The target is a TusA-family sulfurtransferase from Thiomicrorhabdus indica: MELEQLENQCQEHLNALGLKCPMPVIKLQQTARKLEKNAIISIDFDDPAGAKDIANWAKVNKHQIESLIDLEKGQRIYMSVLANKVTK

The starting binder is an antibody Fv: VH: EVQLVESGGGLIQPGGSLRLSCSASEFTVGDYYMTWVRQAPGKGLEWVSIIFLSGTAYYADSVKGRFSISRDDSRNTLYLQMNSLRAEDTAVYYCARIIFTLTDYGLTSRLDIWGQGTMVTVSS VL: QSALTQPPSASGSPGQSVTISCTGTRSDGGRYNIGSWYQQHPGKAPKLIISEVNKRASGVPARFSGSKSGNRASLTVSGLQTEDEADYYCSSYDVDTQSEVFGTGTKVTVL

Backbone model:
């Protein structure tokens, strides 16, 4: 999906600049749980470990990372929420 | 049942090495932040190490450079490799699952599942 | 940073209430929270009893309650019973060091 489409469709923007892991993941987790399948969410973060922590969290929870963008300070990830799993 | 079981403890001489295992039942270790906590005989709880979903690990200053936390997702098992063991490392070692929640009070943590512990004794 | 401070002991007769304090050594009241309490009987693993400052874990009796005022967290055991005799630990996560910090522990004795 193109960046302009991601920006236009993004339902929630999270600001985690200045926050250390696991804070970016926890903010994403709590917000994503309130969103419908395929909703677009973004987060800004600057912890050097943040991208990897978010990527692994997204993989575990079946969320699709759509884009990773370098900012002047930190990075932004756009992701598509895939419906929350029901555990068996 | 949701369960953690530690193993690999024992008696070892100073300078020795030991690897602890923590097997999980009914949940996947790689889906969670996992931690090791130890308790010396008659003493309180002391945090040892945490492993993040990314595999990034952090350690207490007392064990940094000597201990290594890892996991094997195919075996659903968490490990603690302990090298250059010292007498002060003598303790019961617990593995635990750690959950984070952001509340109105800020970030909170809870260790919601604990193993029963494995005893490590470092003595000549 | 060192451990969270708790009184070494507390006691009460059956049916009374005991309150255990837990304070941090960090300077500010920022995002650092003392939000969890654990009960440990002799020879057993610790068991989570309170999380998120005041939420009882599943299966924990209603006589256990948690609260917070400023940088002080408190655990109250009301209607004290003999099985409540145990060690109690508070804890908090320190994101600056990426570590769980435990309290010094309080031995509760039921008289």
């Amino acid at each position: 999906m193109e960046l302009e489409q991601l920006e236009n469709q993004c339902q929630e923007h999270l600001n985690a600049l200045g926050l250390k892991c696991p804070m970016p993941v926890i903010k994403l987790q709590q917000t994503a749980r309130k969103l419908e399948k395929n909703a677009i969410i973004s987060i800004d973060f600057d912890d050097p470990a943040g991208a990897k922590d978010i990527a692994n969290w997204a993989k575990v929870n079946k969320h699709q990372i759509e884009s990773l963008i370098d900012l002047e300070k930190g990075q932004r990830i756009y992701m598509s929420v895939l419906a929350n799993k029901v555990t068996k | 049942e949701v369960q953690l079981v530690e193993s690999g403890g024992g008696l070892i001489q100073p300078g020795g090495s030991l690897r602890l295992s923590c097997s999980a039942s009914e949940f996947t270790v790689g889906d969670y932040y996992m931690t090791w906590v130890r308790q010396a005989p008659g003493k309180g709880l002391e945090w040892v190490s945490i492993i993040f979903l990314s595999g990034t690990a952090y350690y207490a200053d007392s064990v940094k450079g000597r201990f290594s936390i890892s996991r094997d997702d195919s075996r659903n098992t968490l490990y603690l490799q302990m090298n250059s063991l010292r007498a002060e490392d003598t303790a019961v070692y617990y593995c635990a699952r750690i959950i984070f929640t952001l509340t109105d009070y800020g970030l909170t943590s809870r260790l919601d599942i604990w193993g029963q512990g494995t005893m490590v004794t470092v003595s000549s | 940073q060192s451990a969270l401070t708790q009184p070494p002991s507390a006691s009460g007769s059956p049916g009374q209430s005991v309150t255990i304090s837990c304070t941090g050594t960090r300077s500010d009241g920022g995002r650092y929270n003392i939000g969890s309490w654990y009960q440990q009987h002799p020879g057993k693993a610790p068991k989570l009893i309170i999380s998120e400052v005041n939420k009882r874990a599943s299966g924990v009796p209603a006589r256990f309650s948690g609260s917070k005022s400023g940088n002080r967290a408190s655990l109250t055991v009301s209607g004290l019973q003999t099985e409540d005799e145990a060690d109690y630990y508070c804890s908090s996560y320190d994101v600056d060091t990426q570590s769980e910090v435990f309290g010094t522990g309080t031995k509760v004795t039921v008289l």

The site runs from a loop, K20 to P22, across two helical stretches, M23 to R33 and A49 to N61. Antibody residues are marked heavy or light and numbered sequentially along each chain, while unmarked residues belong to the target.

Nothing here has been made or tested, so structures and binding outcomes are all predictions. Each candidate is compared with the parent, the best design up to that point.

Heavy L53 rests against W57. Does heavy L53F leave binding intact? Yes, and predicted binding improves, making this the new parent. The phenylalanine keeps the W57 contact and gains a backbone hydrogen bond to N56. An aromatic ring probably fits against the tryptophan better than leucine does.

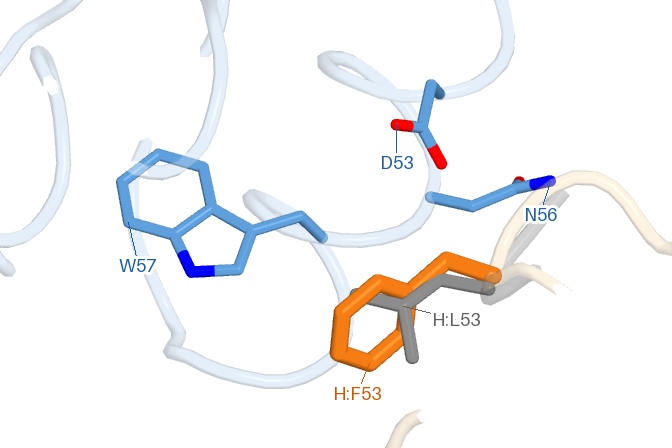
Heavy L53F beside D53, N56 and W57, with the old side chain in gray, the new one in orange and target residues in blue. Here and below, any dashes link polar atoms that lie close in one sampled model; the description keeps to bonds found in a majority of the models.

Neither heavy L111 nor light N33 has a steady hold on the target. Is it true that heavy L111F with light N33D would impair recognition? True, predicted recognition suffers, and the parent stays. Neither new residue engages the target, and heavy F53 even adds packing on N56, so the contacts don't explain the loss.

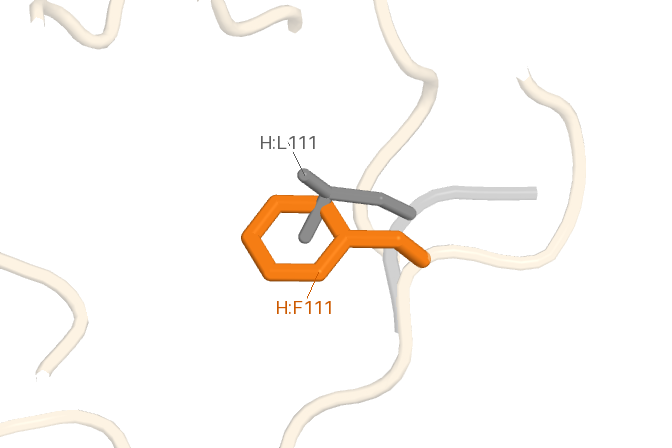
Heavy L111F, with no target residue near enough to draw.

Heavy L102 lies on M23 and makes a backbone hydrogen bond to Q30, heavy L107 covers M23 and I26, and light Y93 grazes P22. Should heavy L102Y/L107I with light Y93G be avoided? Yes, predicted binding drops sharply, and no reliable complex emerges. The hydrophobic patch may need the leucines' particular shape, though no single edit can be blamed.

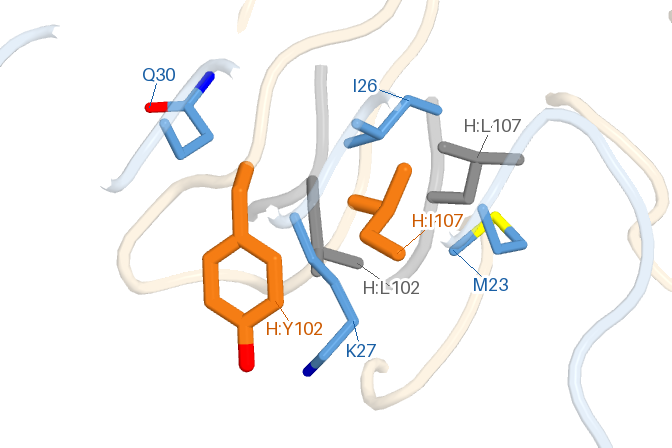
Heavy L102Y/L107I with M23, I26, K27 and Q30.

Heavy F52 sits on C21 and P22, light D96 forms a salt bridge with K20, and light Q98 hydrogen-bonds to the C21 backbone. Where does heavy F52D with light D96S/Q98N stand against the parent? Far behind in predicted binding, with no dependable docking. All three contacts with the target loop are altered together, which plausibly leaves too little to hold it.

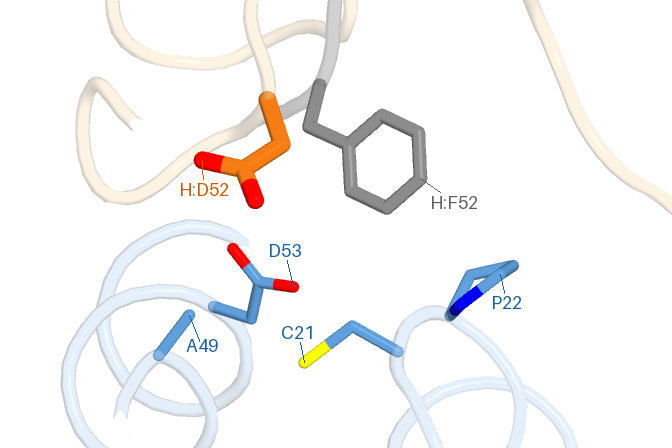
Heavy F52D with C21, P22, A49 and D53.

Heavy Y33 leans on P22 and hydrogen-bonds to D53. Does binding survive heavy Y33F intact? No, it is predicted to weaken. The ring still meets P22 and adds I26, while heavy F53 reaches V25. That extra packing apparently cannot make up for the lost hydroxyl and its bond to D53.

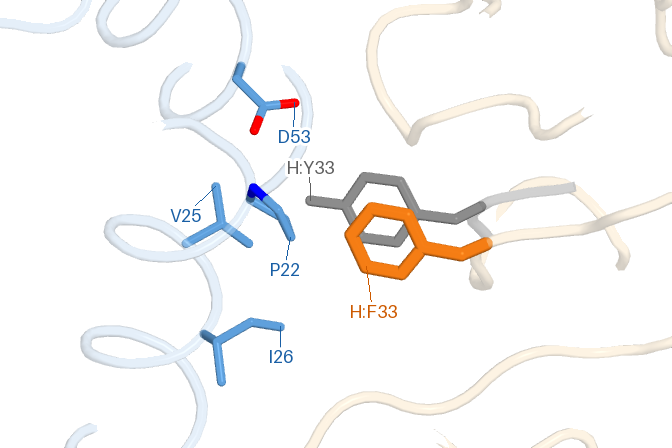
Heavy Y33F among P22, V25, I26 and D53.

Heavy Y33 still touches P22 and D53 in the parent, and heavy F53 engages N56 and W57. Suppose heavy Y33R/F53L is said to impair recognition: is that true? Yes, predicted recognition falls. The arginine forms a salt bridge with D53, and heavy D31 forms another with K88, but the P22 packing and N56 hydrogen bond at the edited positions disappear. Undoing heavy L53F may account for some or all of the loss.

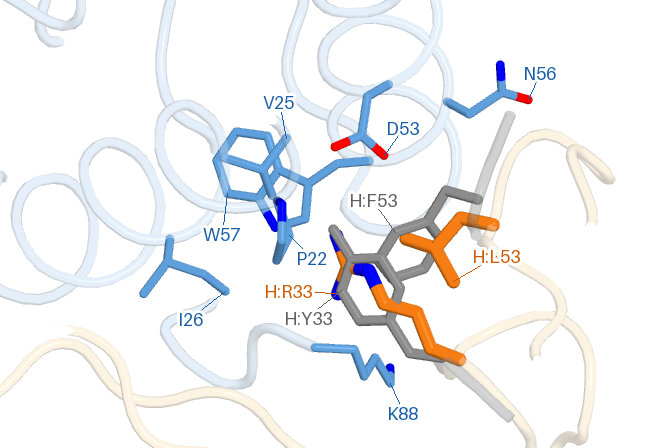
Heavy Y33R/F53L with P22, D53, N56, W57 and K88.

Heavy S54 nestles against K52 with a backbone hydrogen bond, heavy L107 covers M23 and I26, and light Y93 brushes P22. Is heavy S54T/L107Y with light Y93A one to avoid? Yes, predicted binding falls steeply, leaving the antibody's placement uncertain. Crowding at either heavy position or loss of the light-chain ring could be responsible.

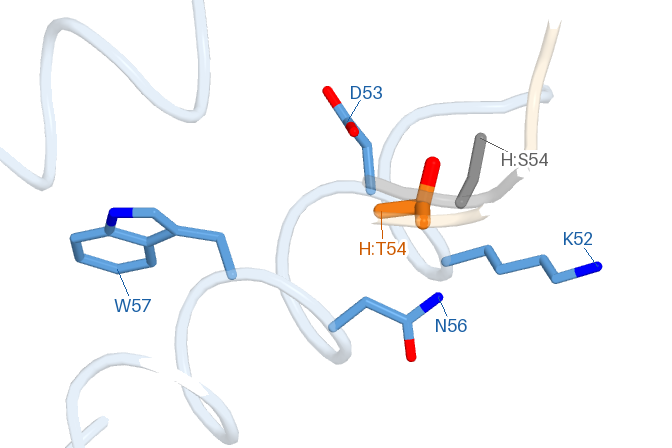
Heavy S54T, laid onto the parent's pose, near K52, D53, N56 and W57.

Heavy F52 covers C21 and P22. Where does heavy F52D alone stand relative to the parent? Far behind, with no credible bound arrangement predicted. This edit is therefore enough to explain the earlier triple's collapse. It likely strips a nonpolar cover from the loop and places a negative charge close to D53.

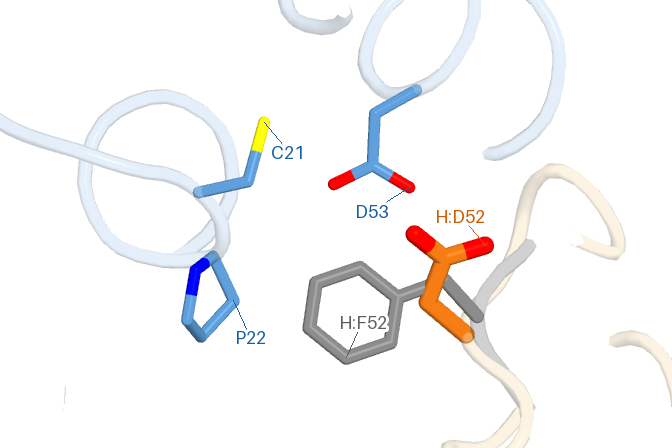
Heavy F52D, laid onto the parent's pose, beside C21, P22 and D53.

Heavy R110 has no lasting target contact, while light Q98 bonds to the C21 backbone. Does heavy R110I with light Q98D preserve binding? No, predicted binding declines. The new aspartate pairs with K20, but light D96 loses its own bridge to that lysine and the C21 bond goes. Despite extra packing around D53 and N56, this looks like a poor trade, although heavy R110I may also contribute.

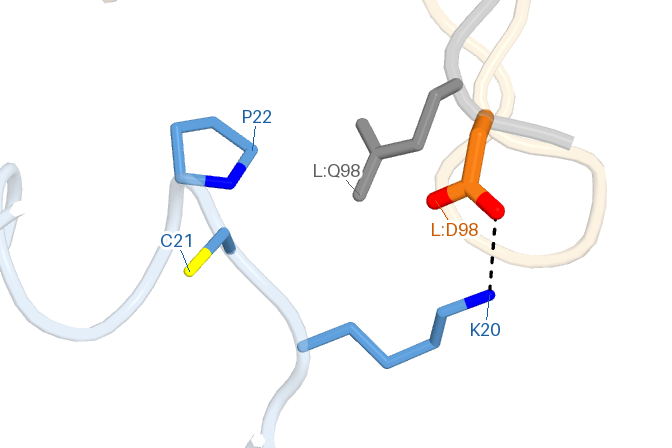
Light Q98D facing K20, C21 and P22.

Heavy F52 rests on C21 and P22, and heavy S54 on K52. True or false: would heavy F52T/S54Y impair recognition? True, predicted recognition is severely impaired, and no trustworthy complex forms. Threonine may be too small to cover the loop, and tyrosine too large for the space beside K52.

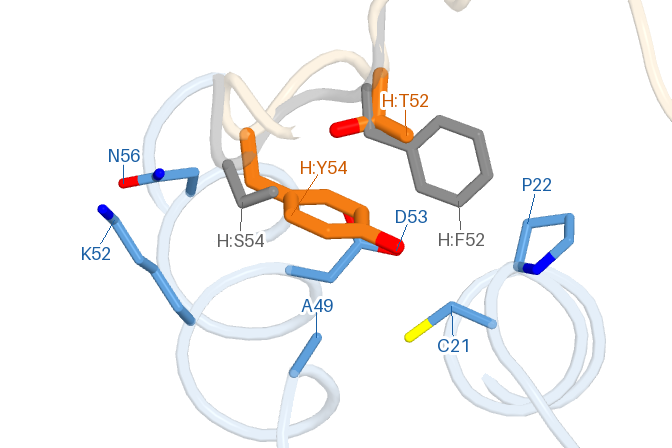
Heavy F52T/S54Y, laid onto the parent's pose, with C21, P22, K52 and D53.

Heavy Y32, M34 and I98 make no steady contact with the target. Should heavy Y32D/M34D/I98E be avoided? No, it boosts predicted binding and becomes the parent.

The new acids don't engage the target themselves, but their neighbors shift. Heavy D31 leaves V60 to meet Q29 and form a salt bridge with R33, and heavy G30 gains a backbone hydrogen bond to N61. Heavy Y33 loses its D53 bond, so that bond is dispensable in this setting. The edits may reshape the first heavy-chain loop, though their separate roles are unknown.

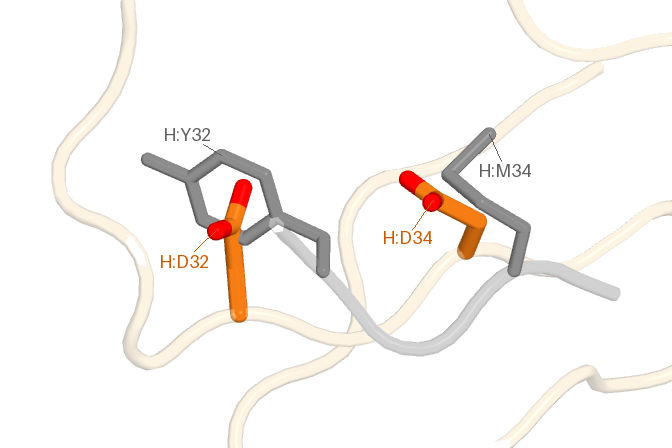
Heavy Y32D/M34D, with no target residue within drawing range.

Heavy T56 has no regular partner on the target. How does heavy T56S compare with the new parent? It falls behind in predicted binding. The serine just brushes A49, and light D96 loses its salt bridge with K20, which may be the cost.

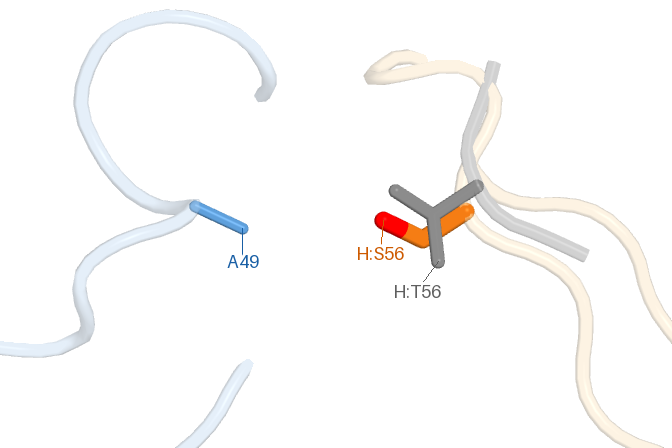
Heavy T56S near A49.

Heavy T108 and light N33 both lack steady target contacts. Does heavy T108L with light N33D leave binding intact? Yes, and predicted binding improves, so both edits carry forward. The new residues also stay off the target, leaving the gain unexplained by contacts. Light N33D appeared in a weaker candidate too, so its own effect is unresolved.

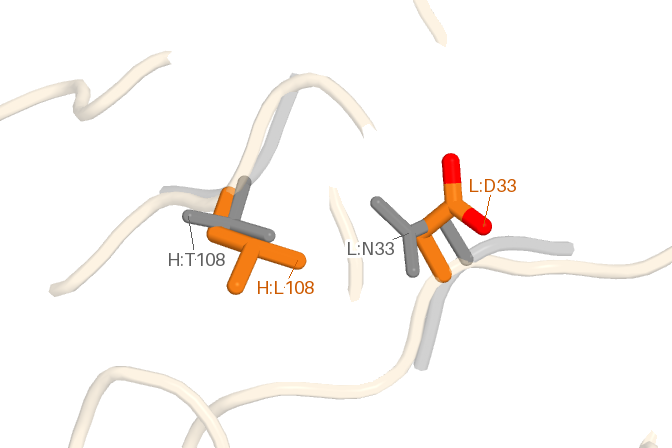
Heavy T108L and light N33D, with no target residue close enough to show.

In this parent, heavy T56 lightly touches A49. Is it true that heavy T56S would impair recognition here? True, predicted recognition weakens again. This time the serine loses the A49 contact, so that touch cannot explain both results. Threonine's branched side chain may instead help brace its own loop.

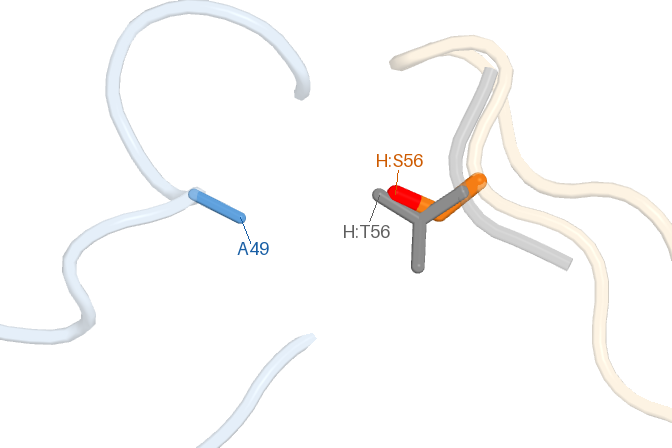
Heavy T56S alongside A49.

Light V53 has no steady contact with the target. Should light V53L be avoided? Not necessarily, since it is predicted to be about neutral, and the parent stays. Leucine makes no contact either, as might be expected of a conservative edit off the interface.

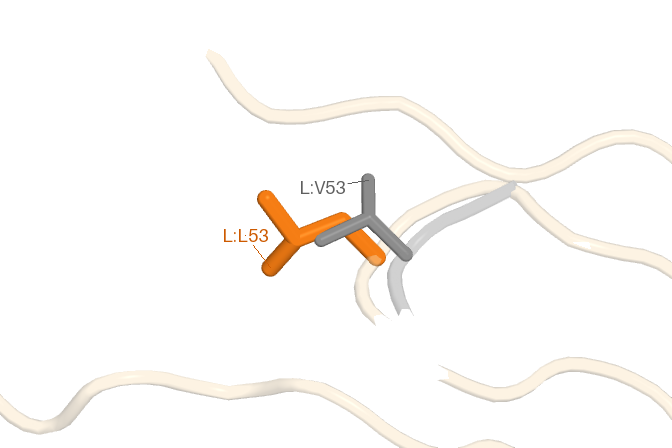
Light V53L, with no target residue near enough to draw.

Heavy T56 grazes A49, while heavy L102 lies across M23, I26 and K27 and bonds through its backbone to Q30. Where does heavy T56D/L102F stand against the parent? Far behind in predicted binding, with no well-defined docking. An aromatic ring may crowd the leucine's niche, as tyrosine might have earlier, but the aspartate could also be at fault.

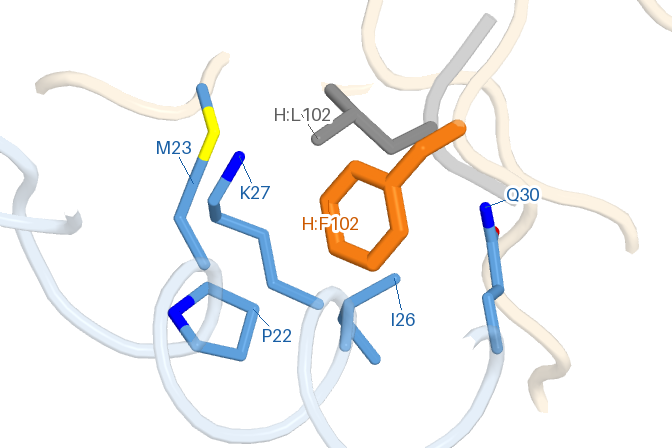
Heavy L102F, laid onto the parent's pose, with M23, I26, K27 and Q30.

The best design carries heavy Y32D/M34D/L53F/I98E/T108L and light N33D. Its interface is confidently modelled, and its predicted binding is far better than the start's.

Its sequence is: VH: EVQLVESGGGLIQPGGSLRLSCSASEFTVGDDYDTWVRQAPGKGLEWVSIIFFSGTAYYADSVKGRFSISRDDSRNTLYLQMNSLRAEDTAVYYCAREIFTLTDYGLLSRLDIWGQGTMVTVSS VL: QSALTQPPSASGSPGQSVTISCTGTRSDGGRYDIGSWYQQHPGKAPKLIISEVNKRASGVPARFSGSKSGNRASLTVSGLQTEDEADYYCSSYDVDTQSEVFGTGTKVTVL

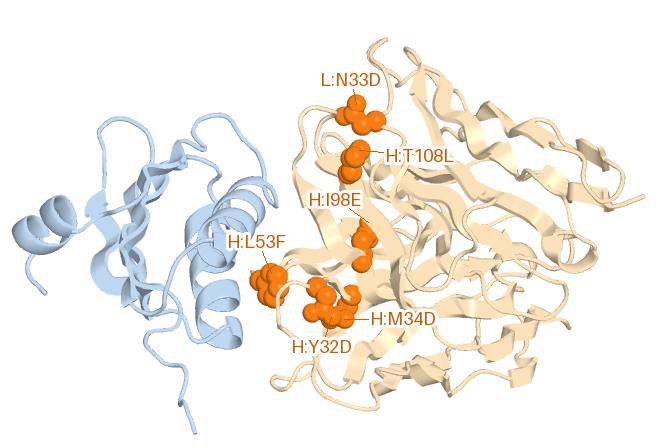
The final complex, with the target in pale blue, the binder in pale orange and side chains that differ from the start as orange spheres.

For this target, the predictions favor a nonpolar cover over C21, P22, M23 and I26. Heavy F52 and Y33 supply aromatic rings, with tyrosine preferred at heavy 33 when tried, and heavy F100, L102 and L107 complete the cover. Along the other helix, they favor phenylalanine at heavy 53 against W57, a small serine at heavy 54 beside K52, and threonine at heavy 56.

Polar contacts hold the edges: heavy D31 with R33, heavy G30 with N61, light D96 with K20 and light Q98 with the C21 backbone. Edits without direct contacts can help too, although here they do so only in combination.

The predictions argue most clearly against aspartate at heavy 52. They also disfavor replacing the two leucines, enlarging heavy S54 or adding a second acid to compete for K20, though that evidence comes only from combined edits.